User: The target is ClpS, the ATP-dependent Clp protease adapter protein from Sutterella: MTVDSSCGTAAEKERGEERSPDRWMVVFLNDDYTPFDWVIDVLIRIFERTPVDAMTVTRSVHQQGRGIAGVYPRVKALRLVAKCMSEARRDGYPFTCIAVPAEGGGLSL

The starting nanobody is: EVQLVESGGGLVQPGGSLRLSCAASGYTSGIRLTGWYRQAPGKGREFVAAILRSGRLLYADSVKGRFTISRDNSKNTVYLQMNSLRAEDTAVYYCAAGADKYIPELYWGQGTQVTVSS

In silico complex, binder last:
């Protein structure tokens, strides 16, 4: 599971009137231990960002505490988060990313 | 601080070739990626190609098979070989480098004009 508690209401009610949003943001969260090079590589390789975009997102993560890695259909967003988190733990980093709805539910985390 | 100087732009006919160079100086040991972007009049900057410190190469779909990026580490220079040039390749080409010292920073060259016309 990659979804945090901020999206709980969207996930709780399947009674016909609730729908999962089509587009999900993957959000990178800052920590003091994950190397800048690792974050850049992941953004380019896993999230398919251009090099300048990857640098911009990395700077946003550092300066603002978080940055948007990309926006994807729900299934893809969750798969990319899982791949990213698996690689982070394999490489020994406390790095965290999450997927949250991009539309309708606002941009709050 | 990193300084980037592009060279190699010019006027060329369709189907022709040019080779752009991007020479880096200053704090070059911190460079993690170097790439090329281009900007046609009235348009935003568009990614063209990049080479990562690891050696990984990246290309925009519009240039794959026609452009080749390479690096000479002994000269701190990145090259863009542009073949089979088309009118739509006309733009100012900018070199960009991503580096770190305290935080991730981007550096841009001044740009070099490439004009493809008959």
């Amino acid at each position: 599971m990659t979804v945090d508690s901020s999206c709980g209401t969207a996930a709780e009610k399947e009674r016909g009137e609730e729908r999962s949003p089509d587009r999900w943001m993957v959000v990178f969260l800052n920590d003091d231990y994950t190397p800048f090079d690792w974050v850049i590589d992941v953004l380019i390789r896993i999230f398919e960002r251009t090099p300048v975009d990857a640098m911009t997102v990395t700077r946003s993560v550092h300066q603002q505490g978080r940055g948007i890695a990309g926006v994807y259909p729900r299934v893809k967003a969750l798969r990319l988060v899982a791949k990213c988190m698996s690689e982070a733990r394999r490489d020994g980093y406390p790095f965290t990313c999450i997927a949250v709805p991009a539309e309708g539910g606002g941009l709050s985390l | 601080e990193v300084q980037l100087v592009e060279s190699g732009g010019g006027l060329v006919q369709p189907g022709g070739s040019l080779r752009l160079s991007c020479a880096a100086s200053g704090y070059t040991s911190g460079i993690r990626l170097t790439g090329w972007y281009r900007q046609a009049p009235g348009k935003g900057r568009e990614f063209v190609a990049a080479i990562l410190r690891s050696g990984r190469l990246l290309y925009a779909d519009s240039v794959k098979g026609r452009f080749t990026i390479s690096r000479d580490n002994s000269k701190n220079t990145v090259y863009l070989q542009m073949n089979s040039l088309r009118a739509e390749d006309t733009a100012v080409y900018y070199c960009a480098a991503g580096a770190d010292k305290y935080i991730p920073e981007l550096y841009w060259g001044q740009g070099t004009q490439v004009t493809v016309s008959s």

Where do they meet?

Expert: On a mostly helical face of ClpS, where Phe36, Ile40, Ile44, Pro51, Val52 and Met55 form a hydrophobic surface bordered by Asp37, Asp41, Arg45, Arg59 and His62. The nanobody uses all three CDR loops and several framework residues. Numbering is sequential along each chain, not by an antibody scheme. Every structure and binding effect here is computed, not measured.

User: What happens with histidine in place of Ile103 and leucine in place of Pro104, in the nanobody's CDR3?

Expert: The pair scores below the starting design, which remains the baseline. Originally Ile103 rests against the target's His62, and Pro104 against its Phe36, Thr58 and Arg59. The variant has no reliable pose, so its contacts are unknown.

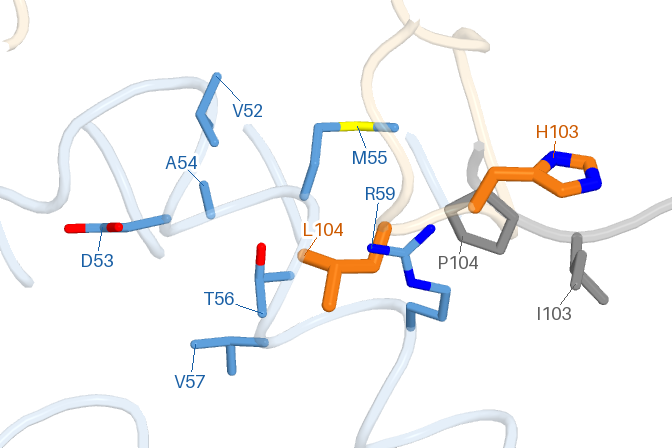
Histidine 103 and leucine 104 overlaid on the earlier pose near target Met55 and Arg59, with old side chains gray, new ones orange and target residues blue. The close-ups each come from a single predicted structure, whose polar contacts are dashed; the text follows the consensus of the predictions, so the two can differ.

User: And isoleucine in place of Gly98, with asparagine in place of Asp100?

Expert: Predicted affinity decreases sharply. In the baseline's CDR3, Gly98 grazes the target's Met55 and Asp100 lies against its Phe36. A branched side chain might crowd the loop, but without a dependable pose that is conjecture.

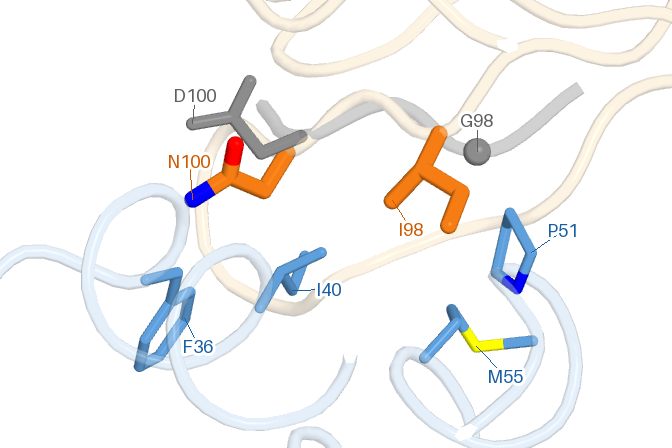
Isoleucine 98 and asparagine 100 with target Phe36 and Met55.

User: What about methionine in place of Thr34, in CDR1, with histidine in place of Ile103?

Expert: This underperforms badly in silico. Thr34 has no steady target contact, while Ile103 has one with the target's His62. The variant cannot be placed confidently, leaving the cause open.

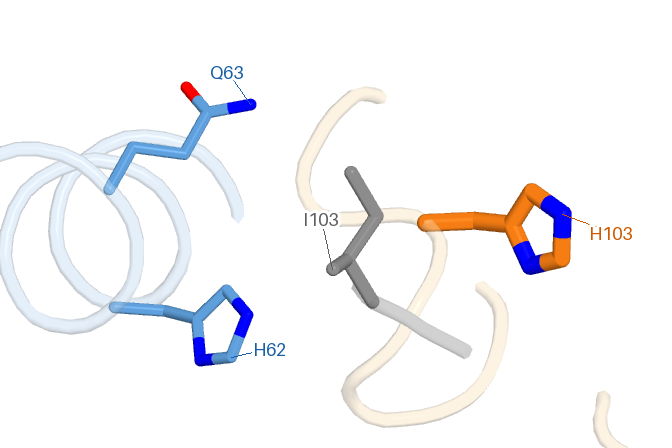
Histidine 103 overlaid on the earlier pose, by target His62 and Gln63.

User: In CDR2, how do lysine in place of Arg56 and tyrosine in place of Leu58 fare?

Expert: They are inferior by the score, with an uncertain pose. Lysine keeps the positive charge that Arg56 holds near the target's Arg45. Tyrosine replaces a leucine nestled against the target's Ile44 and Pro51, and may fit there less well.

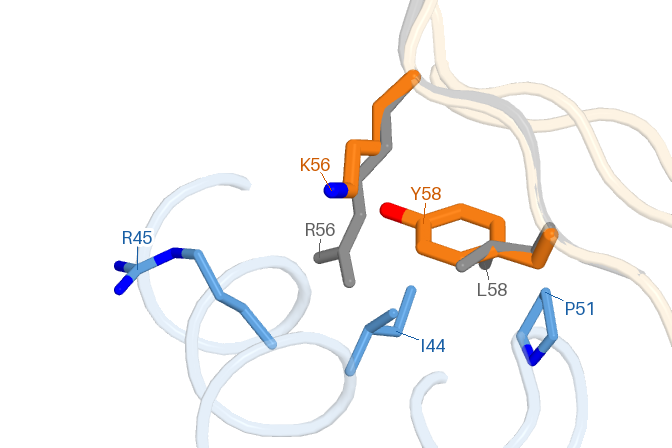
Lysine 56 and tyrosine 58 overlaid on the earlier pose, near target Ile44, Arg45 and Pro51.

User: Next, asparagine in place of Pro104 and aspartate in place of Leu106?

Expert: The calculation disfavors them and settles on no pose. Both put polar groups where nonpolar ones meet the target, Pro104 at Phe36 and Leu106 at Val52 and Met55. Burying aspartate's charge there would probably be costly.

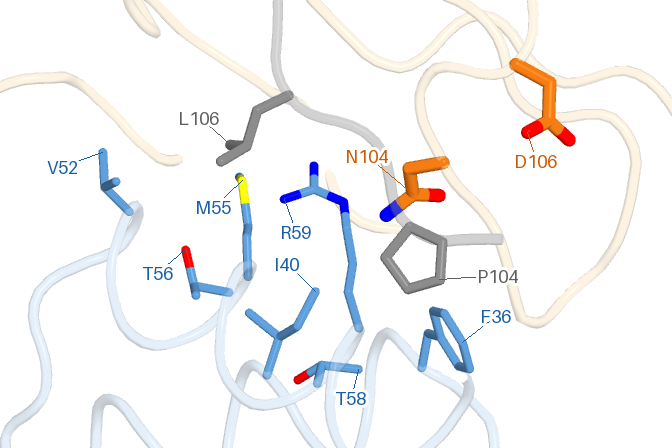
Asparagine 104 and aspartate 106 with target Phe36, Val52 and Met55.

User: How about leucine in place of Arg32, in CDR1, and methionine in place of Ala99, in CDR3?

Expert: Predicted affinity increases greatly, and this becomes the baseline. Arg32's salt bridge to the target's Asp37 gives way to leucine packing against its Ile40 and Met55. Met99, like the alanine, only brushes that methionine, and the nanobody's Tyr102 gains a backbone hydrogen bond to the target's His62. Covering hydrophobic surface plausibly outweighs an exposed charge pair, though this round cannot separate the mutations.

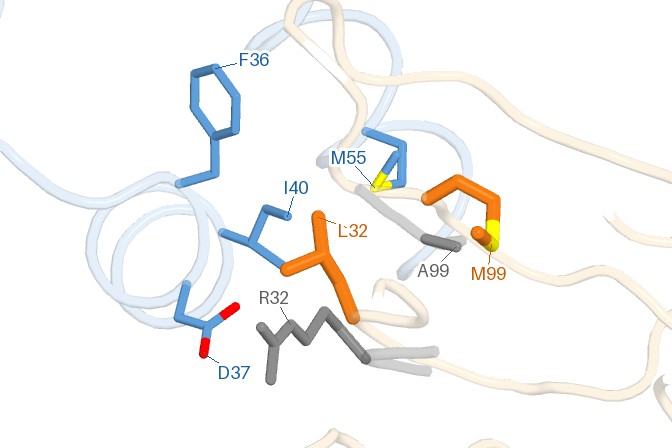
Leucine 32 and methionine 99 with target Asp37, Ile40 and Met55.

User: On that baseline, what of arginine in place of Leu32 and methionine in place of Thr34?

Expert: It scores far below, with no trustworthy pose. Arginine removes the leucine that covers the target's Ile40 and Met55. Met99 is still present, so it does not suffice in this combination.

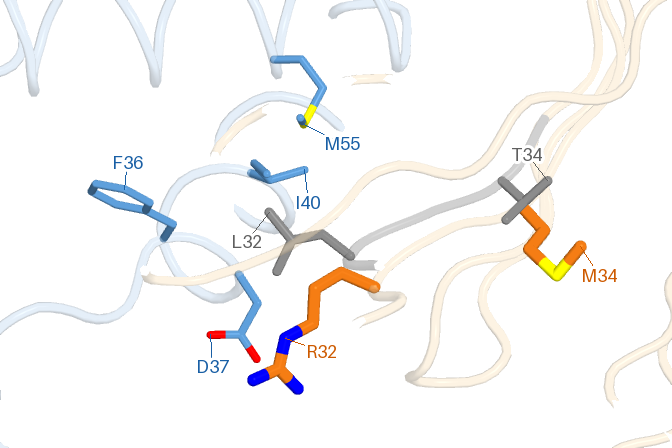
Arginine 32 and methionine 34 with target Asp37, Ile40 and Met55.

User: And histidine in place of Ile103 with leucine in place of Pro104, now alongside Leu32?

Expert: The pair underperforms the baseline in silico. Here Ile103 packs against the target's Arg59, His62 and Gln63, whereas histidine merely skims Arg59 and Gln63. Leu104 trades the target's His62 for Met55 and adds a backbone hydrogen bond to Arg59, but the nanobody's Tyr37 loses its bond to the target's Thr50. Those gains seem not to cover the losses.

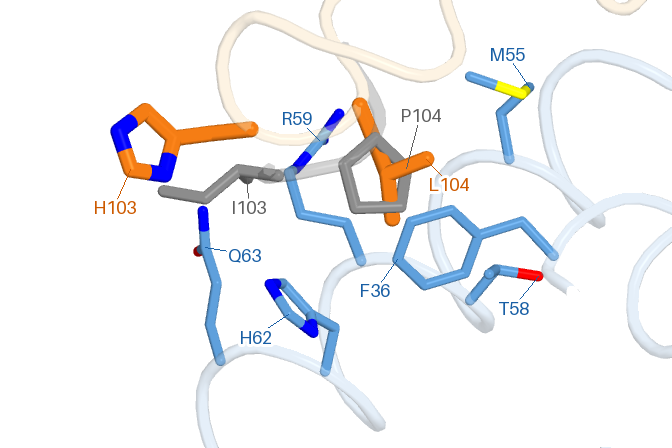
Histidine 103 and leucine 104 with target Met55, Arg59, His62 and Gln63.

User: What if arginine in place of Leu32 accompanies histidine in place of Ile103?

Expert: That is strongly disfavored by the calculation. No firm pose emerges, but the mutations replace nonpolar side chains at two separate patches of the target, Ile40 with Met55 and Arg59 through Gln63.

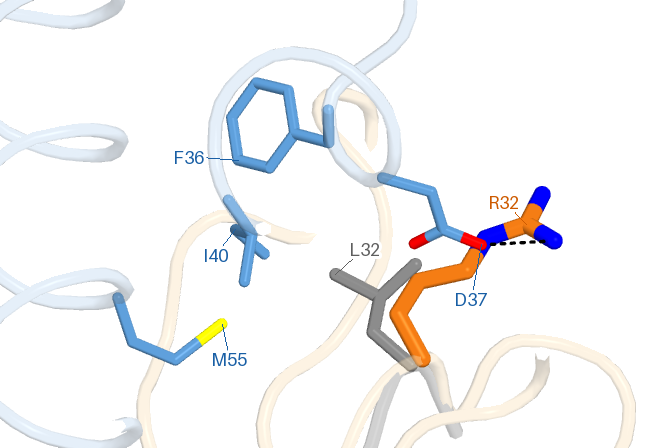
Arginine 32 with target Phe36, Asp37, Ile40 and Met55.

User: Then aspartate in place of Tyr102 and alanine in place of Leu106?

Expert: The variant is far inferior by the score, and its pose is unresolved. Tyr102 bonds to the target's His62 through backbone, which aspartate could in principle preserve. Alanine is likely too short to cover the target's Val52 and Met55 as Leu106 does.

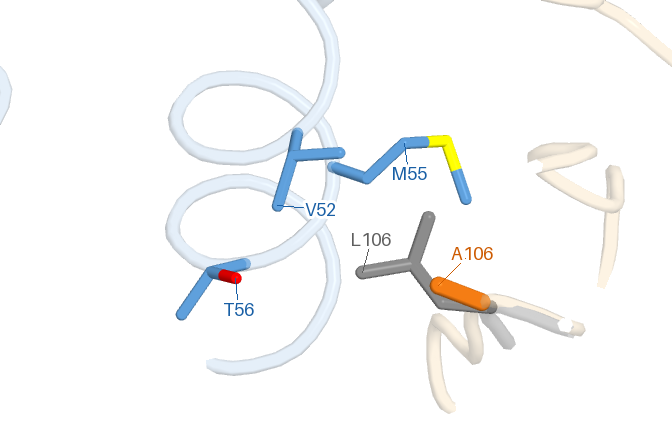
Alanine 106 overlaid on the earlier pose, by target Val52 and Met55.

User: How does arginine in place of Leu32 do with serine in place of Gly98?

Expert: Predicted affinity falls steeply, again without a reliable pose. Gly98 hardly reaches the target's Met55, while Leu32 packs against it and Ile40. Large drops with different partner mutations make the arginine the common suspect.

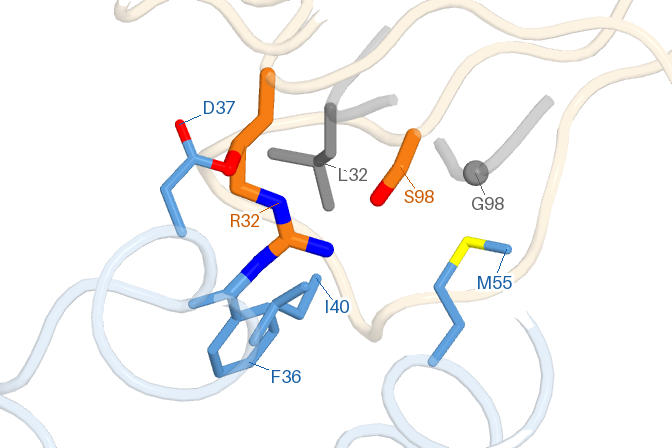
Arginine 32 and serine 98 with target Ile40 and Met55.

User: What about tryptophan in place of Leu58 and valine in place of Ala96, at the base of CDR3?

Expert: This outperforms the baseline in silico and replaces it. Trp58 keeps the target's Ile44 and reaches its Arg45. Valine packs against the target's Val52, which alanine only grazes, perhaps filling a small gap. The nanobody's Leu32 also gains the target's Phe36, while its Leu52 shifts from Ile44 to Asp41.

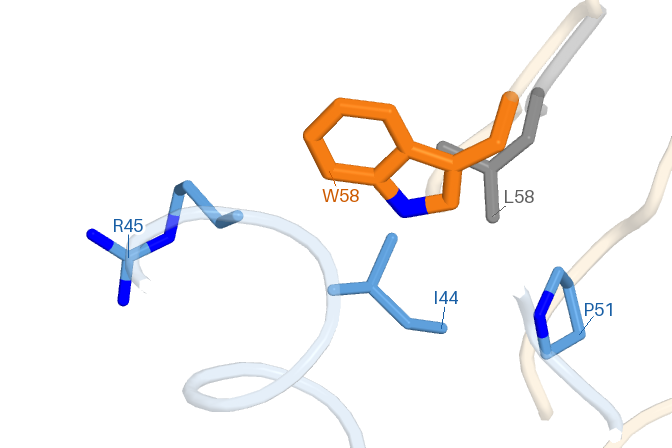
Tryptophan 58 with target Ile44, Arg45 and Pro51.

User: And phenylalanine in place of Asp100, with tyrosine in place of Pro104?

Expert: They score well below the new baseline. Removing Asp100 should relieve repulsion from the target's Asp37, but Pro104's packing on its Phe36, Arg59 and His62 goes too. Two aromatic rings may overload the loop, though there is no confident pose to show it.

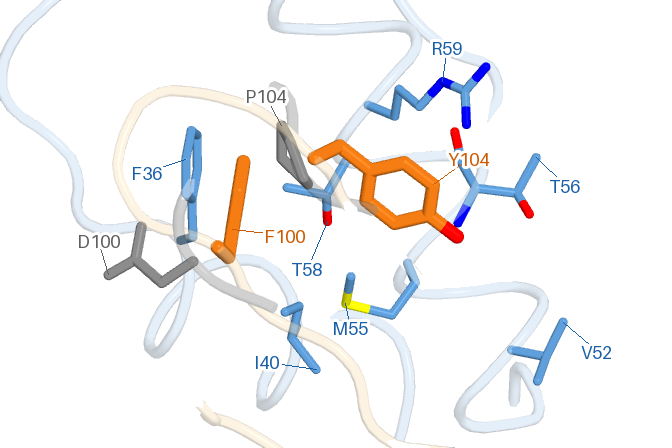
Phenylalanine 100 and tyrosine 104 overlaid on the earlier pose, near target Phe36 and Arg59.

User: What do phenylalanine in place of Trp58 and tryptophan in place of Pro104 do?

Expert: Predicted affinity decreases. Phe58 keeps the target's Ile44 and swaps Arg45 for Asp41. Trp104 spreads onto the target's Met55, Thr58 and Gln63, with a backbone hydrogen bond to Arg59. However, the nanobody's Leu32 leaves the target's Phe36, and Tyr102 loses its bond to His62. The larger ring may gain contacts by displacing useful ones.

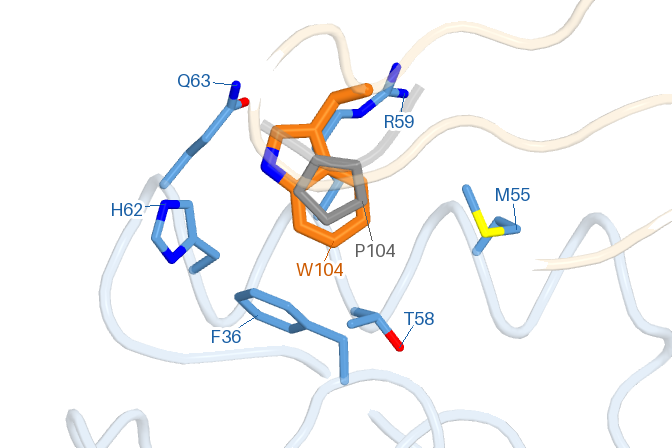
Tryptophan 104 with target Phe36, Met55, Arg59, His62 and Gln63.

User: How about leucine in place of Trp58 and glycine in place of Tyr102?

Expert: The calculation favors this pair, making it the baseline. Leu58 holds the target's Ile44 but not Arg45, and the nanobody's Leu52 returns to Ile44. Gly102 keeps the backbone bond to the target's His62, so that bond needs no ring. The nanobody's Asp100 moves from the target's like-charged Asp37 onto Phe36, possibly helped by glycine's flexibility. Val96 stays, and tryptophan proves dispensable.

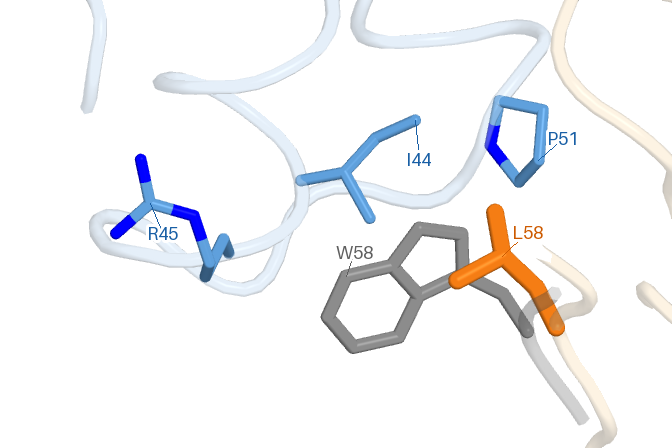
Leucine 58 with target Ile44, Arg45 and Pro51.

User: Then arginine in place of Leu58 and leucine in place of Gly102?

Expert: It is inferior by the score. Arg58 still meets the target's Ile44, but Leu102 loses the backbone bond to its His62 and only skims Phe36. The nanobody's Ile103 leaves that histidine too, suggesting a shifted loop.

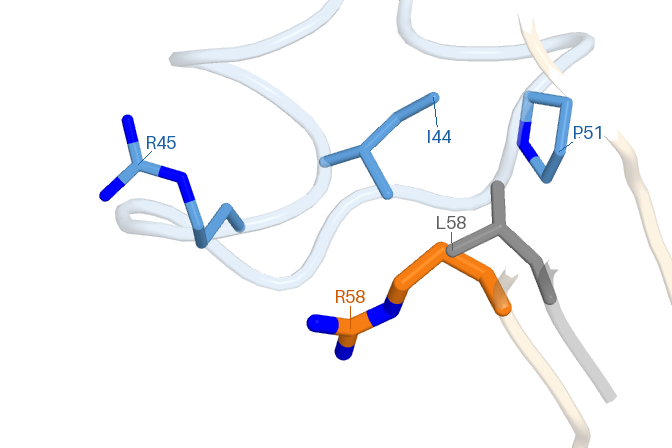
Arginine 58 with target Ile44, Arg45 and Pro51.

User: What of leucine in place of Arg53, in CDR2, and isoleucine in place of Leu106?

Expert: They score about level with the baseline, which stays. Arg53's salt bridge to the target's Asp37 becomes simple packing, and the nanobody's Leu32 also reaches that aspartate. Ile106 keeps the target's Met55 but loses Val52. Either the effects are small or they cancel.

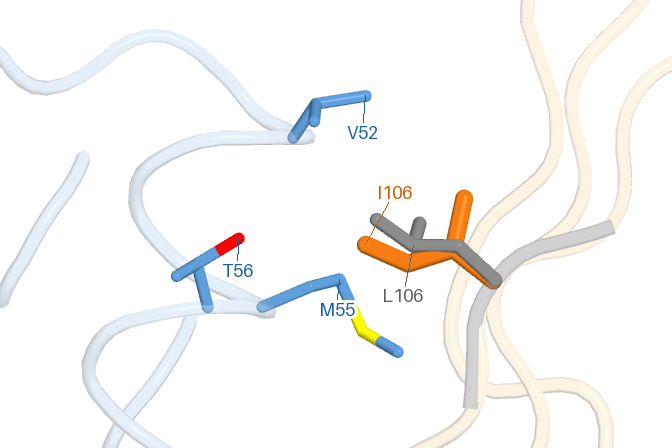
Isoleucine 106 with target Val52, Met55 and Thr56.

User: And arginine in place of Leu32, with threonine in place of Arg56?

Expert: This underperforms by a wide margin in silico. Arg32 abandons the target's Phe36, Ile40 and Met55 for a salt bridge to Asp37, while the nanobody's Arg53 loses its own bridge there. Thr56 makes no steady contact, forfeiting Arg56's bridge to the target's Asp41 and its packing on Arg45. Relieving repulsion from Arg45 apparently cannot compensate.

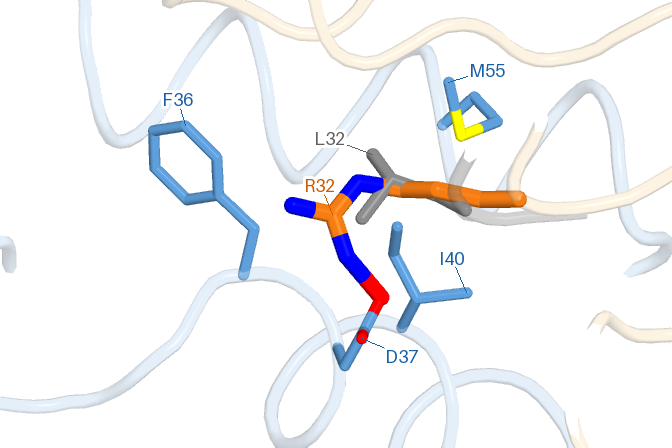
Arginine 32 with target Phe36, Asp37, Ile40 and Met55.

User: What about methionine in place of Leu33, in CDR1, and tryptophan in place of Val96?

Expert: The calculation heavily disfavors them. Both keep their target contacts, with Met33 adding Ile40 and Trp96 adding Pro51. Yet the nanobody's Leu32 loses the target's Ile40, and its Leu52 loses Ile44. The extra bulk may push neighbors out of position.

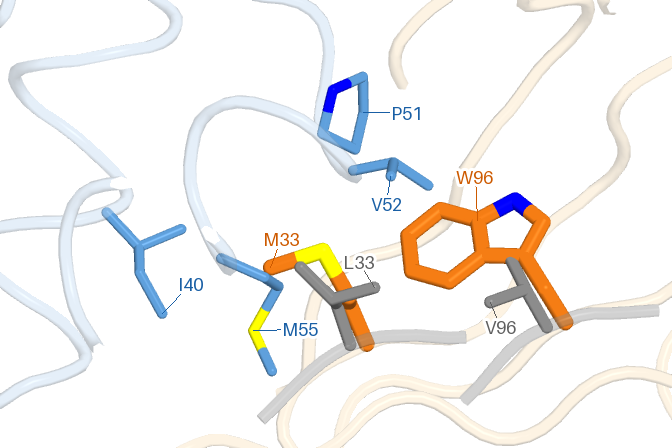
Methionine 33 and tryptophan 96 with target Ile40, Pro51, Val52 and Met55.

User: Which design is best overall, and what does this target want?

Expert: The best carries Leu32, Val96, Met99 and Gly102, and scores far above the start with a confidently predicted interface: EVQLVESGGGLVQPGGSLRLSCAASGYTSGILLTGWYRQAPGKGREFVAAILRSGRLLYADSVKGRFTISRDNSKNTVYLQMNSLRAEDTAVYYCVAGMDKGIPELYWGQGTQVTVSS

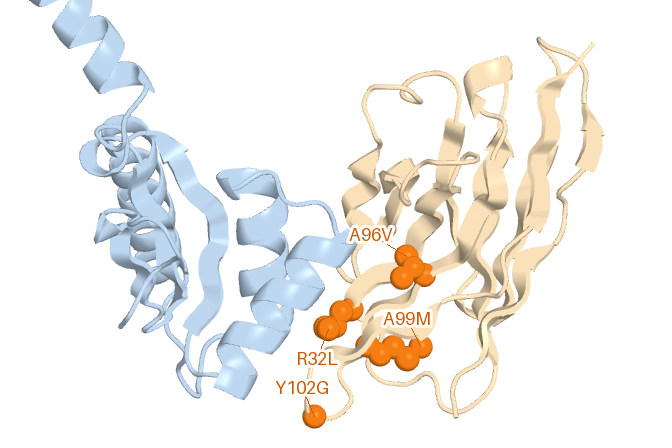
The final complex, with the target pale blue, the nanobody pale orange and side chains differing from the start as orange spheres.

The predictions favor modest hydrophobic side chains over the target's nonpolar surface. The nanobody's Leu32 covers the target's Phe36, Ile40 and Met55; Leu33 covers Pro51 and Met55; Leu52 and Leu58 meet Ile44; and Val96 and Leu106 meet Val52. In the framework, Phe47 and Trp108 add packing, while Tyr37 hydrogen-bonds to the target's Thr50 and Val52 backbone.

In CDR3, they favor glycine at 102, bonding through its backbone to the target's His62, followed by isoleucine and proline. Positive charge suits the acidic edge, where the nanobody's Arg56 pairs with the target's Asp41, although Arg53's bridge to Asp37 appears replaceable.

Since every round pairs two mutations, individual effects remain inferences. Still, the predictions argue against arginine at nanobody position 32, histidine at 103, replacing Pro104, small or charged residues at 106, and bulk that wins contacts at its neighbors' expense.